The target is the Obg domain of the GTPase Obg from Gloeobacter violaceus.

Target sequence: MQFIDRSEIEVEGGRGGDGMVAYRREKYVPAGGPAGGDGGHGGAVVLEATANLQTLLDFKYRHRFEADDGTKGGPKNLTGAKGKDLVIAVPCGTVVQDAVTGETIGDLTEPGQRLVVAVGGRGGHGNTHFASNQNRAPDYATEGRLGQQRKLLLELKLL

Starting nanobody, numbered sequentially rather than by an antibody scheme: DVQLVESGGGLVHPGGSLRLSCAASGRTFSIYYMGWFRQAPGKDREFVAAIRSRDGKTYYADSVQGRFTISRDNDKNSVYLQMNSLKPEDTAVYYCAAAERRGVVDYPDDYDYWGRGTQVTVSS

Structure prediction before any mutation:
């Protein structure tokens, strides 16, 4: 029964997974070459328009949204899994602005239309990425990057 | 599975303080958030505070911002809610909750495990 036409939410994309330090195990070789895989990409926060909603009432109690992190890289050059996107339903006619800058990010007018509002962070590199003639078995990897964090103003256009 | 046990509820005068505790046991390594929700008679369960396991980031409902502090002790797998400057409208059953997945930090349906609750009453 309540009608809400404006809401402010915080969204954060998932962190990328860390890269791994790992080494191949070979018969009769004490230390093998690098085998650490990259971390997975973090998930994005995505808004999706639906005709099944006519108000921003869902956001009366839901203000803080976070997508899944990517997973750490694995042994045998295994790349970590991508983090799952978080899809948030909004009414058709929702205008999305960055609440800090005032920039319009998008206008969701048709059912099924999607808008990425926070990207996930890139996965870190495993030690295999850094192998070179000067460093055949690197003992380091990089961390995954943080996802994008935004504060959004959602506004439902009634005209 | 995760088990949550609250303690520290009670009766307090307006302006007083209480500290709630929640001890977690079981598969606690899989938890993304631990937090507190409250439910007053005749009202929906509402968000109070949460802490993110990955990095300790804290989240507060606007109604408690600046008065309540959530914290954790990783060695004891416990979270705490320090409640200062208590008001009669803070009267509720307070529930500890834990989530294994993320999504919406401040919505109770996204939390997988719940304690039994502890009563907090703020009254003259």
């Amino acid at each position: 029964m309540q009608f809400i036409d404006r809401s402010e939410i915080e969204v954060e994309g998932g962190r990328g997974g860390d890269g791994m330090v790992a080494y191949r195990r070979e018969k009769y070789v004490p230390a093998g070459g690098p085998a650490g895989g990259d971390g997975g990409h973090g998930g994005a926060v995505v808004l999706e328009a639906t005709a099944n909603l006519q108000t921003l009432l869902d956001f009366k109690y839901r203000h803080r949204f976070e997508a899944d992190d990517g997973t750490k890289g694995g042994p045998k050059n295994l790349t970590g899994a991508k983090g799952k996107d978080l899809v948030i339903a909004v009414p058709c006619g929702t205008v999305v602005q960055d609440a800090v800058t005032g920039e319009t990010i998008g206008d969701l007018t048709e059912p099924g239309q999607r808008l990425v509002v926070a990207v996930g962070g890139r996965g870190g590199h495993g030690n295999t990425h850094f192998a070179s003639n000067q460093n055949r078995a690197p003992d380091y990897a990089t961390e995954g990057r943080l996802g994008q964090q935004r504060k959004l103003l959602l506004e439902l256009k009634l005209l | 599975d995760v088990q949550l046990v609250e303690s520290g509820g009670g009766l307090v005068h307006p302006g007083g303080s209480l500290r709630l505790s929640c001890a977690a046991s079981g598969r606690t390594f899989s938890i993304y958030y631990m937090g507190w929700f409250r439910q007053a008679p005749g009202k929906d369960r509402e968000f109070v505070a949460a802490i993110r396991s990955r990095d300790g980031k804290t989240y507060y409902a606007d109604s408690v911002q600046g008065r309540f502090t959530i914290s954790r002790d990783n060695d004891k797998n416990s979270v705490y809610l320090q409640m200062n400057s208590l008001k009669p409208e803070d009267t509720a059953v307070y529930y500890c909750a834990a989530a294994e997945r993320r999504g919406v930090v401040d919505y109770p349906d996204d939390y997988d495990y719940w304690g039994r609750g502890t009563q907090v009453t703020v009254s003259s």

Every structure and change in binding described here is a computed prediction, not a measurement.

## Round 1: Y33K and R102F

Together, Y33K in CDR1 and R102F in CDR3 are predicted to destabilize the complex. The binder's Tyr33 hydrogen-bonds to target Glu66, whereas Lys33 finds no lasting partner. Phe102 lies along target Glu66 to Asp69 but lacks the hydrogen bond Arg102 makes to the Ala67 backbone. Removing a positive charge beside this acidic stretch plausibly contributes to the loss. The starting design remains the incumbent.

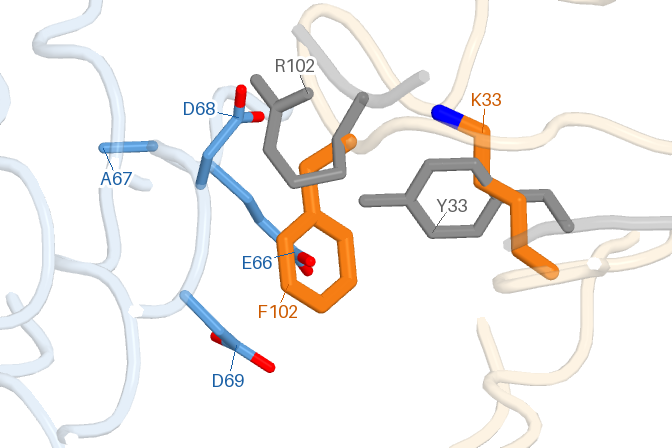
R102F and Y33K beside target Glu66 to Asp69, with old side chains gray, new ones orange and target residues blue. Only one of the repeated predictions is pictured each time, with dashes for its possible hydrogen bonds; only those that persist from model to model count as bonds in the text.

## Round 2: D106G and Y107L

The CDR3 mutations D106G and Y107L are predicted to be severely damaging. In the incumbent, Asp106 hydrogen-bonds to target His63 and forms a salt bridge with Arg64, while Tyr107 rests against target Arg62 and hydrogen-bonds to it. Neither replacement can make those polar side-chain contacts, which may be why the variant cannot be placed reliably on the target.

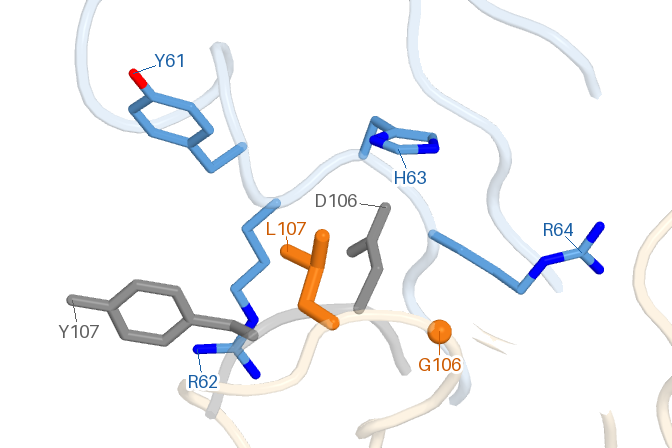
D106G and Y107L with target Tyr61, Arg62, His63 and Arg64.

## Round 3: Y33F and G103A

Y33F with G103A is predicted to destabilize the complex greatly, leaving no trustworthy binding mode. Phe33 lacks the hydroxyl that Tyr33 offers target Glu66. The binder's Gly103 pairs with that same glutamate, backbone to backbone, and even a methyl group might restrict the loop's conformation there. Either mutation could be responsible.

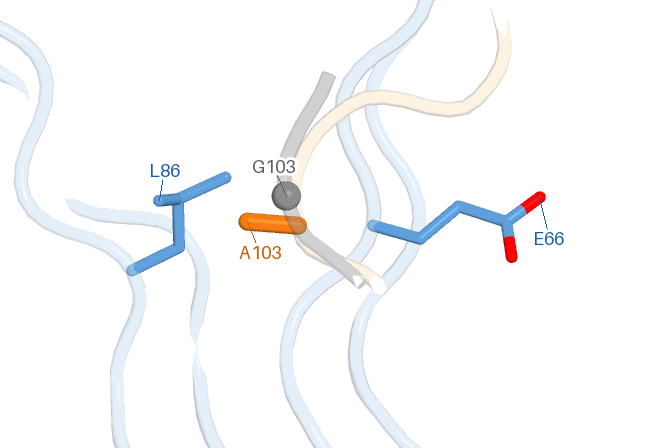
G103A near target Glu66 and Leu86.

## Round 4: R52G and Y107F

Combining R52G in CDR2 with Y107F is predicted to be highly damaging. The binder's Arg52 forms salt bridges with target Glu12 and Glu66, which glycine cannot replace. Phe107 retains a ring but loses the hydroxyl available to target Arg62. Removing the arginine looks the larger chemical change, though the variant's position is too uncertain to confirm what is lost.

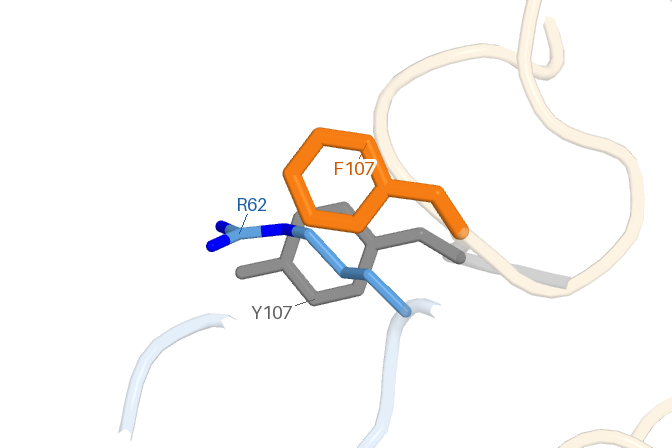
Y107F beside target Arg62, with the variant laid onto the incumbent's pose.

## Round 5: R102N and D106A

R102N and D106A are predicted to destabilize the complex sharply. Both remove CDR3 charges that complement the target: Arg102 lies by target Glu66 and Asp68, and Asp106 pairs with target Arg64. No dependable arrangement emerges for the variant, so lost charge matching is only an inference from the incumbent.

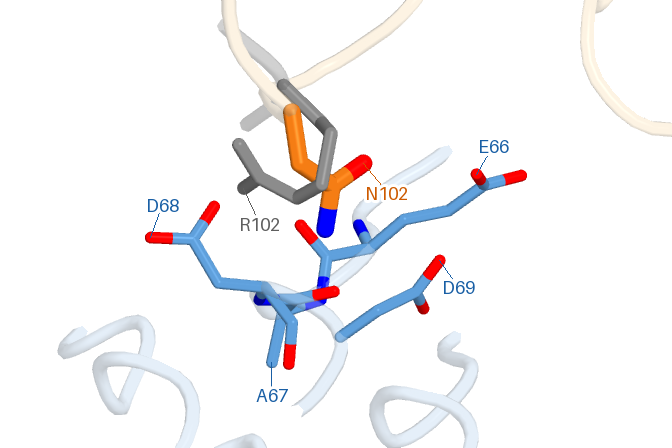
R102N superimposed on the incumbent's pose, alongside target Glu66 to Asp69.

## Round 6: A99K and R102K

A99K and R102K, both in CDR3, are predicted to stabilize the complex, and the variant becomes the incumbent. Lys102 gives up arginine's hydrogen bond to the target's Ala67 backbone but gains salt bridges with target Glu66 and Asp69. Binder position 99 makes no persistent contact as either alanine or lysine. The new charge pairs are the likelier explanation, although the mutations are not tested separately.

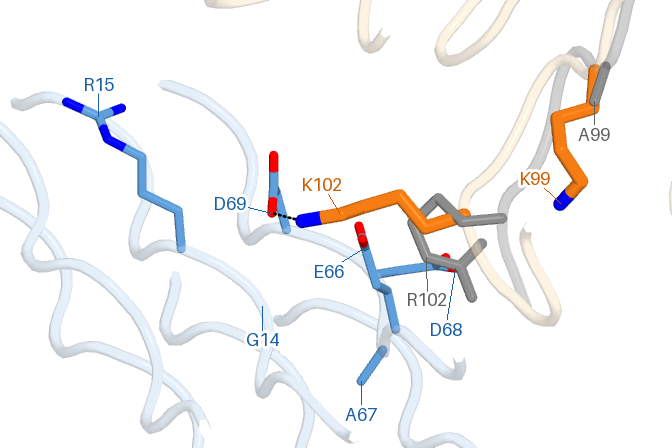
R102K and A99K with target Gly14, Arg15 and Glu66 to Asp69.

## Round 7: V104I and Y107F

The pair V104I and Y107F is predicted to be advantageous, and both are carried forward. Ile104 sits against target Arg62 and Phe65 as valine did, perhaps filling the space better with its extra carbon. Phe107 stays against target Arg62 but loses tyrosine's contact with target Tyr61. The hydroxyl thus seems dispensable here, which points toward R52G as the trouble in round 4.

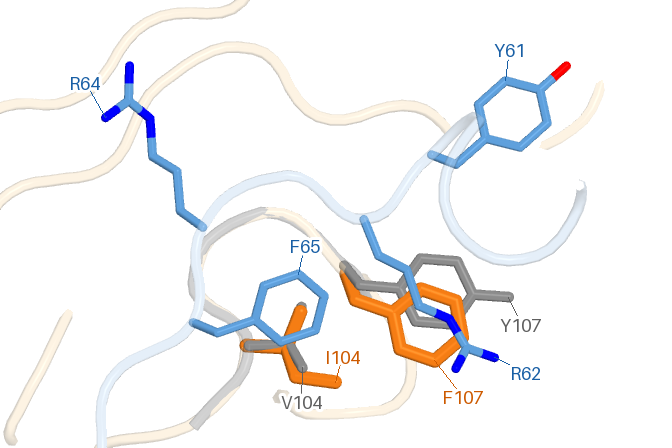
V104I and Y107F beside target Tyr61, Arg62, Arg64 and Phe65.

## Round 8: K102R and V105W

K102R with V105W is predicted to be very damaging, and the variant has no well-defined position. The incumbent's Val105 makes a main-chain hydrogen bond with target Arg64 and nestles against Arg64 and Glu66, where tryptophan may be too bulky. Reverting Lys102 also risks its salt bridges, but arginine was compatible with the starting interface, so suspicion falls more on the tryptophan.

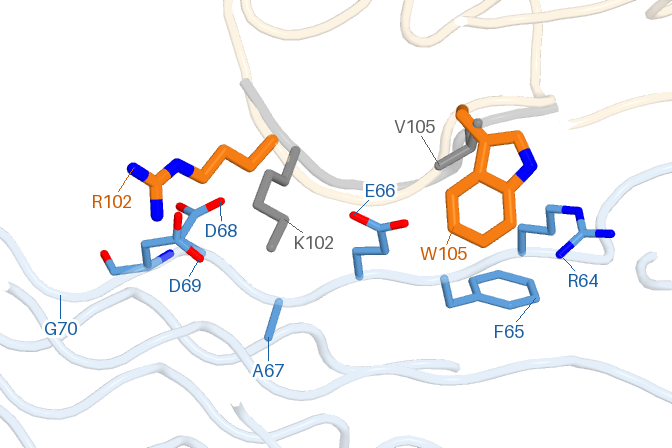
K102R and V105W overlaid on the incumbent's pose, with target Arg64 to Gly70.

## Round 9: I31T and D109G

I31T in CDR1 and D109G in CDR3 are predicted to stabilize the complex, and both enter the incumbent. Neither position touches the target consistently, before or after, so their contacts do not explain the gain. An indirect effect on loop shape or overall charge is possible.

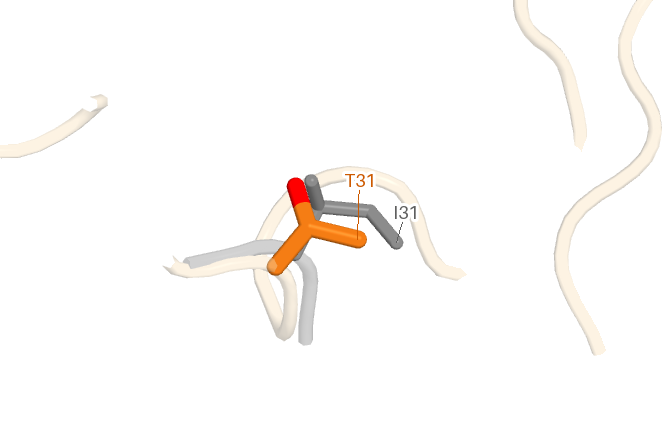
I31T, with no target residue near enough to be drawn.

## Round 10: I104L and D106F

Introducing I104L and D106F is predicted to destabilize the complex severely. The incumbent's Asp106 hydrogen-bonds to the target's His63 side chain and to the backbone of His63 and Arg64, a polar setting that probably suits a phenyl ring poorly. Leu104 also shifts the branch point of a side chain lying against target Arg62 and Phe65. Without a credible model of the bound variant, neither effect can be checked.

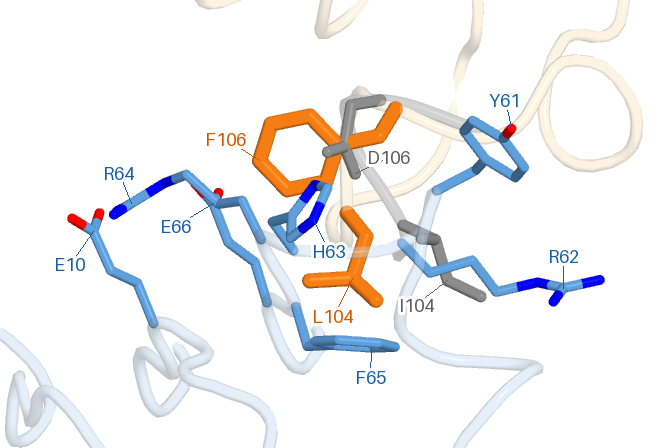
D106F and I104L placed on the incumbent's pose, near target Glu10 and Tyr61 to Glu66.

## Round 11: R101G and G103L

R101G and G103L are predicted to be strongly damaging. The binder's Arg101 forms a salt bridge with target Asp68, albeit near the like charge of Lys84, whereas Gly101 only grazes Asp68. Leu103 preserves the backbone hydrogen bond with target Glu66. Elsewhere some contacts look better, with binder Lys57 pairing with target Glu12 and binder Tyr60 bonding to target Arg64. The lost salt bridge or strain from replacing Gly103 may outweigh these, but the contacts alone hardly account for so large a loss.

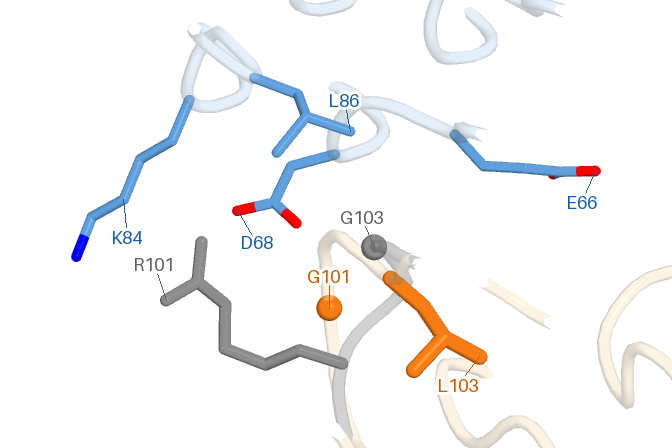
G103L and R101G with target Glu66, Asp68, Lys84 and Leu86.

## Round 12: R101T and I104P

R101T plus I104P is predicted to destabilize the complex markedly, and the binding mode becomes uncertain. Threonine cannot reproduce Arg101's salt bridge to target Asp68. Proline replaces the isoleucine lying on target Arg62 and Phe65, and it may distort the main chain between binder Gly103 and Val105, both of which pair with the target's backbone.

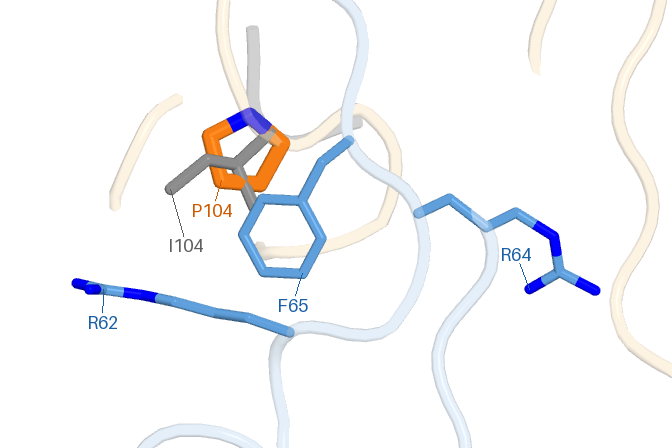
I104P beside target Arg62, Arg64 and Phe65.

## Round 13: Y33H and R54G

Y33H with the CDR2 mutation R54G is predicted to be advantageous, making this the new incumbent. His33 loses tyrosine's contacts with target Glu66, so these appear not to be essential. The binder's Arg54 originally paired with target Glu12 and Asp69, but by this round it merely sits near target Arg15, and glycine plausibly relieves that repulsion.

Nearby, binder Arg52 and Lys57 no longer sit close to the positive charge of target Arg64. Lys57 regains its salt bridge to target Glu12, and binder Tyr60 its backbone hydrogen bond to target Arg64. Similar shifts accompany the loss in round 11, so they cannot be the whole explanation.

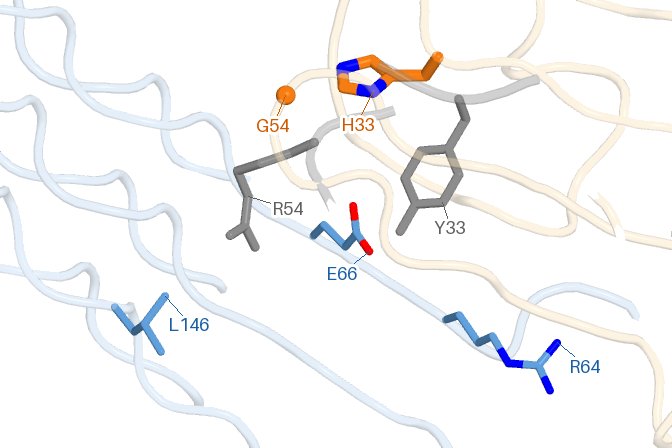
Y33H and R54G with target Arg64, Glu66 and Leu146.

## Round 14: K57N and V105Q

The combination of K57N and V105Q is predicted to be severely damaging. Asn57 loses the salt bridge to target Glu12. Gln105 keeps the backbone pairing with target Arg64 and adds a hydrogen bond to Glu66, but no longer leans on Arg64. That arginine also loses its salt bridge with binder Asp106 and its hydrogen bond with binder Tyr60. The new polar contact seems poor compensation.

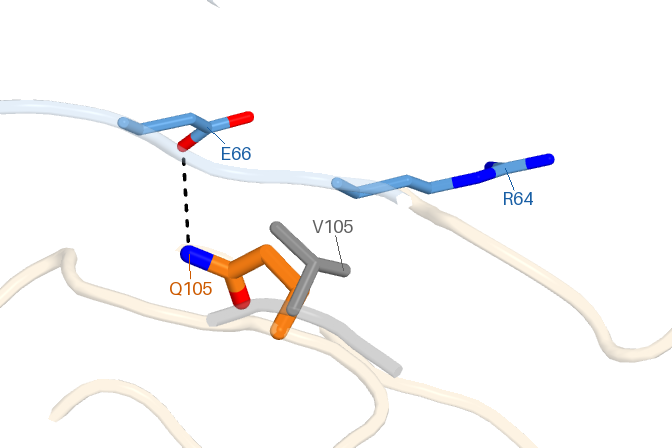
V105Q beside target Arg64 and Glu66.

## Round 15: I104K and D106L

I104K and D106L are predicted to destabilize the complex greatly, with no convincing placement of the binder. Lys104 would bring a positive charge toward target Arg62, while Leu106 removes the carboxylate that engages target His63 and Arg64. Both seem ill matched to this basic stretch, and the incumbent stands.

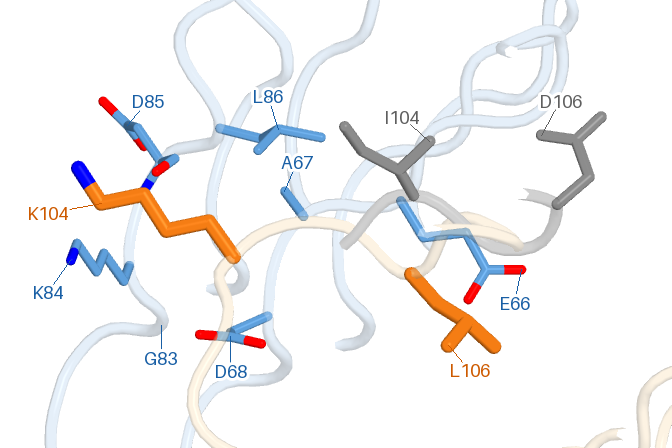
D106L and I104K laid onto the incumbent's pose, with target Glu66 to Asp68 and Gly83 to Leu86.

## The final design

The best design is the incumbent from round 13, carrying I31T, Y33H, R54G, A99K, R102K, V104I, Y107F and D109G. It is predicted to form a far more stable complex than the starting nanobody, and its interface is modelled with confidence.

Final sequence: DVQLVESGGGLVHPGGSLRLSCAASGRTFSTYHMGWFRQAPGKDREFVAAIRSGDGKTYYADSVQGRFTISRDNDKNSVYLQMNSLKPEDTAVYYCAAKERKGIVDFPGDYDYWGRGTQVTVSS

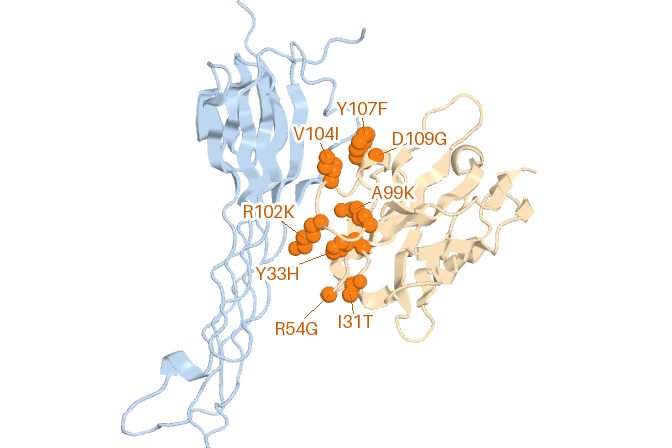
The whole final complex, with the target pale blue, the binder pale orange and side chains that differ from the start as orange spheres.

## What this target wants

The predictions favor a CDR3 that runs along target Arg62 to Asp69, with binder Gly103 and Val105 pairing with the backbone of target Glu66 and Arg64. At the basic end, they favor Asp106 to engage target His63 and Arg64, with hydrophobic Ile104 against target Arg62 and Phe65 and aromatic Phe107 against Arg62. The acidic residues call for positive partners: Lys102 for target Asp69, Arg52 for target Glu12 and Glu66, and Lys57 for Glu12. The binder's Tyr59 and Tyr60 add hydrogen bonds to target Glu66 and Arg64.

Because the mutations come in pairs, these individual preferences are inferences. The most consistent is to keep Asp106, since every variant lacking it is predicted to be much less stable. The predictions also argue against replacing Arg101 or Gly103, putting proline or a positive charge at binder position 104, or placing a bulky or polar side chain at 105. They favor positive charges that can reach a target carboxylate, and disfavor one left facing only target Arg15.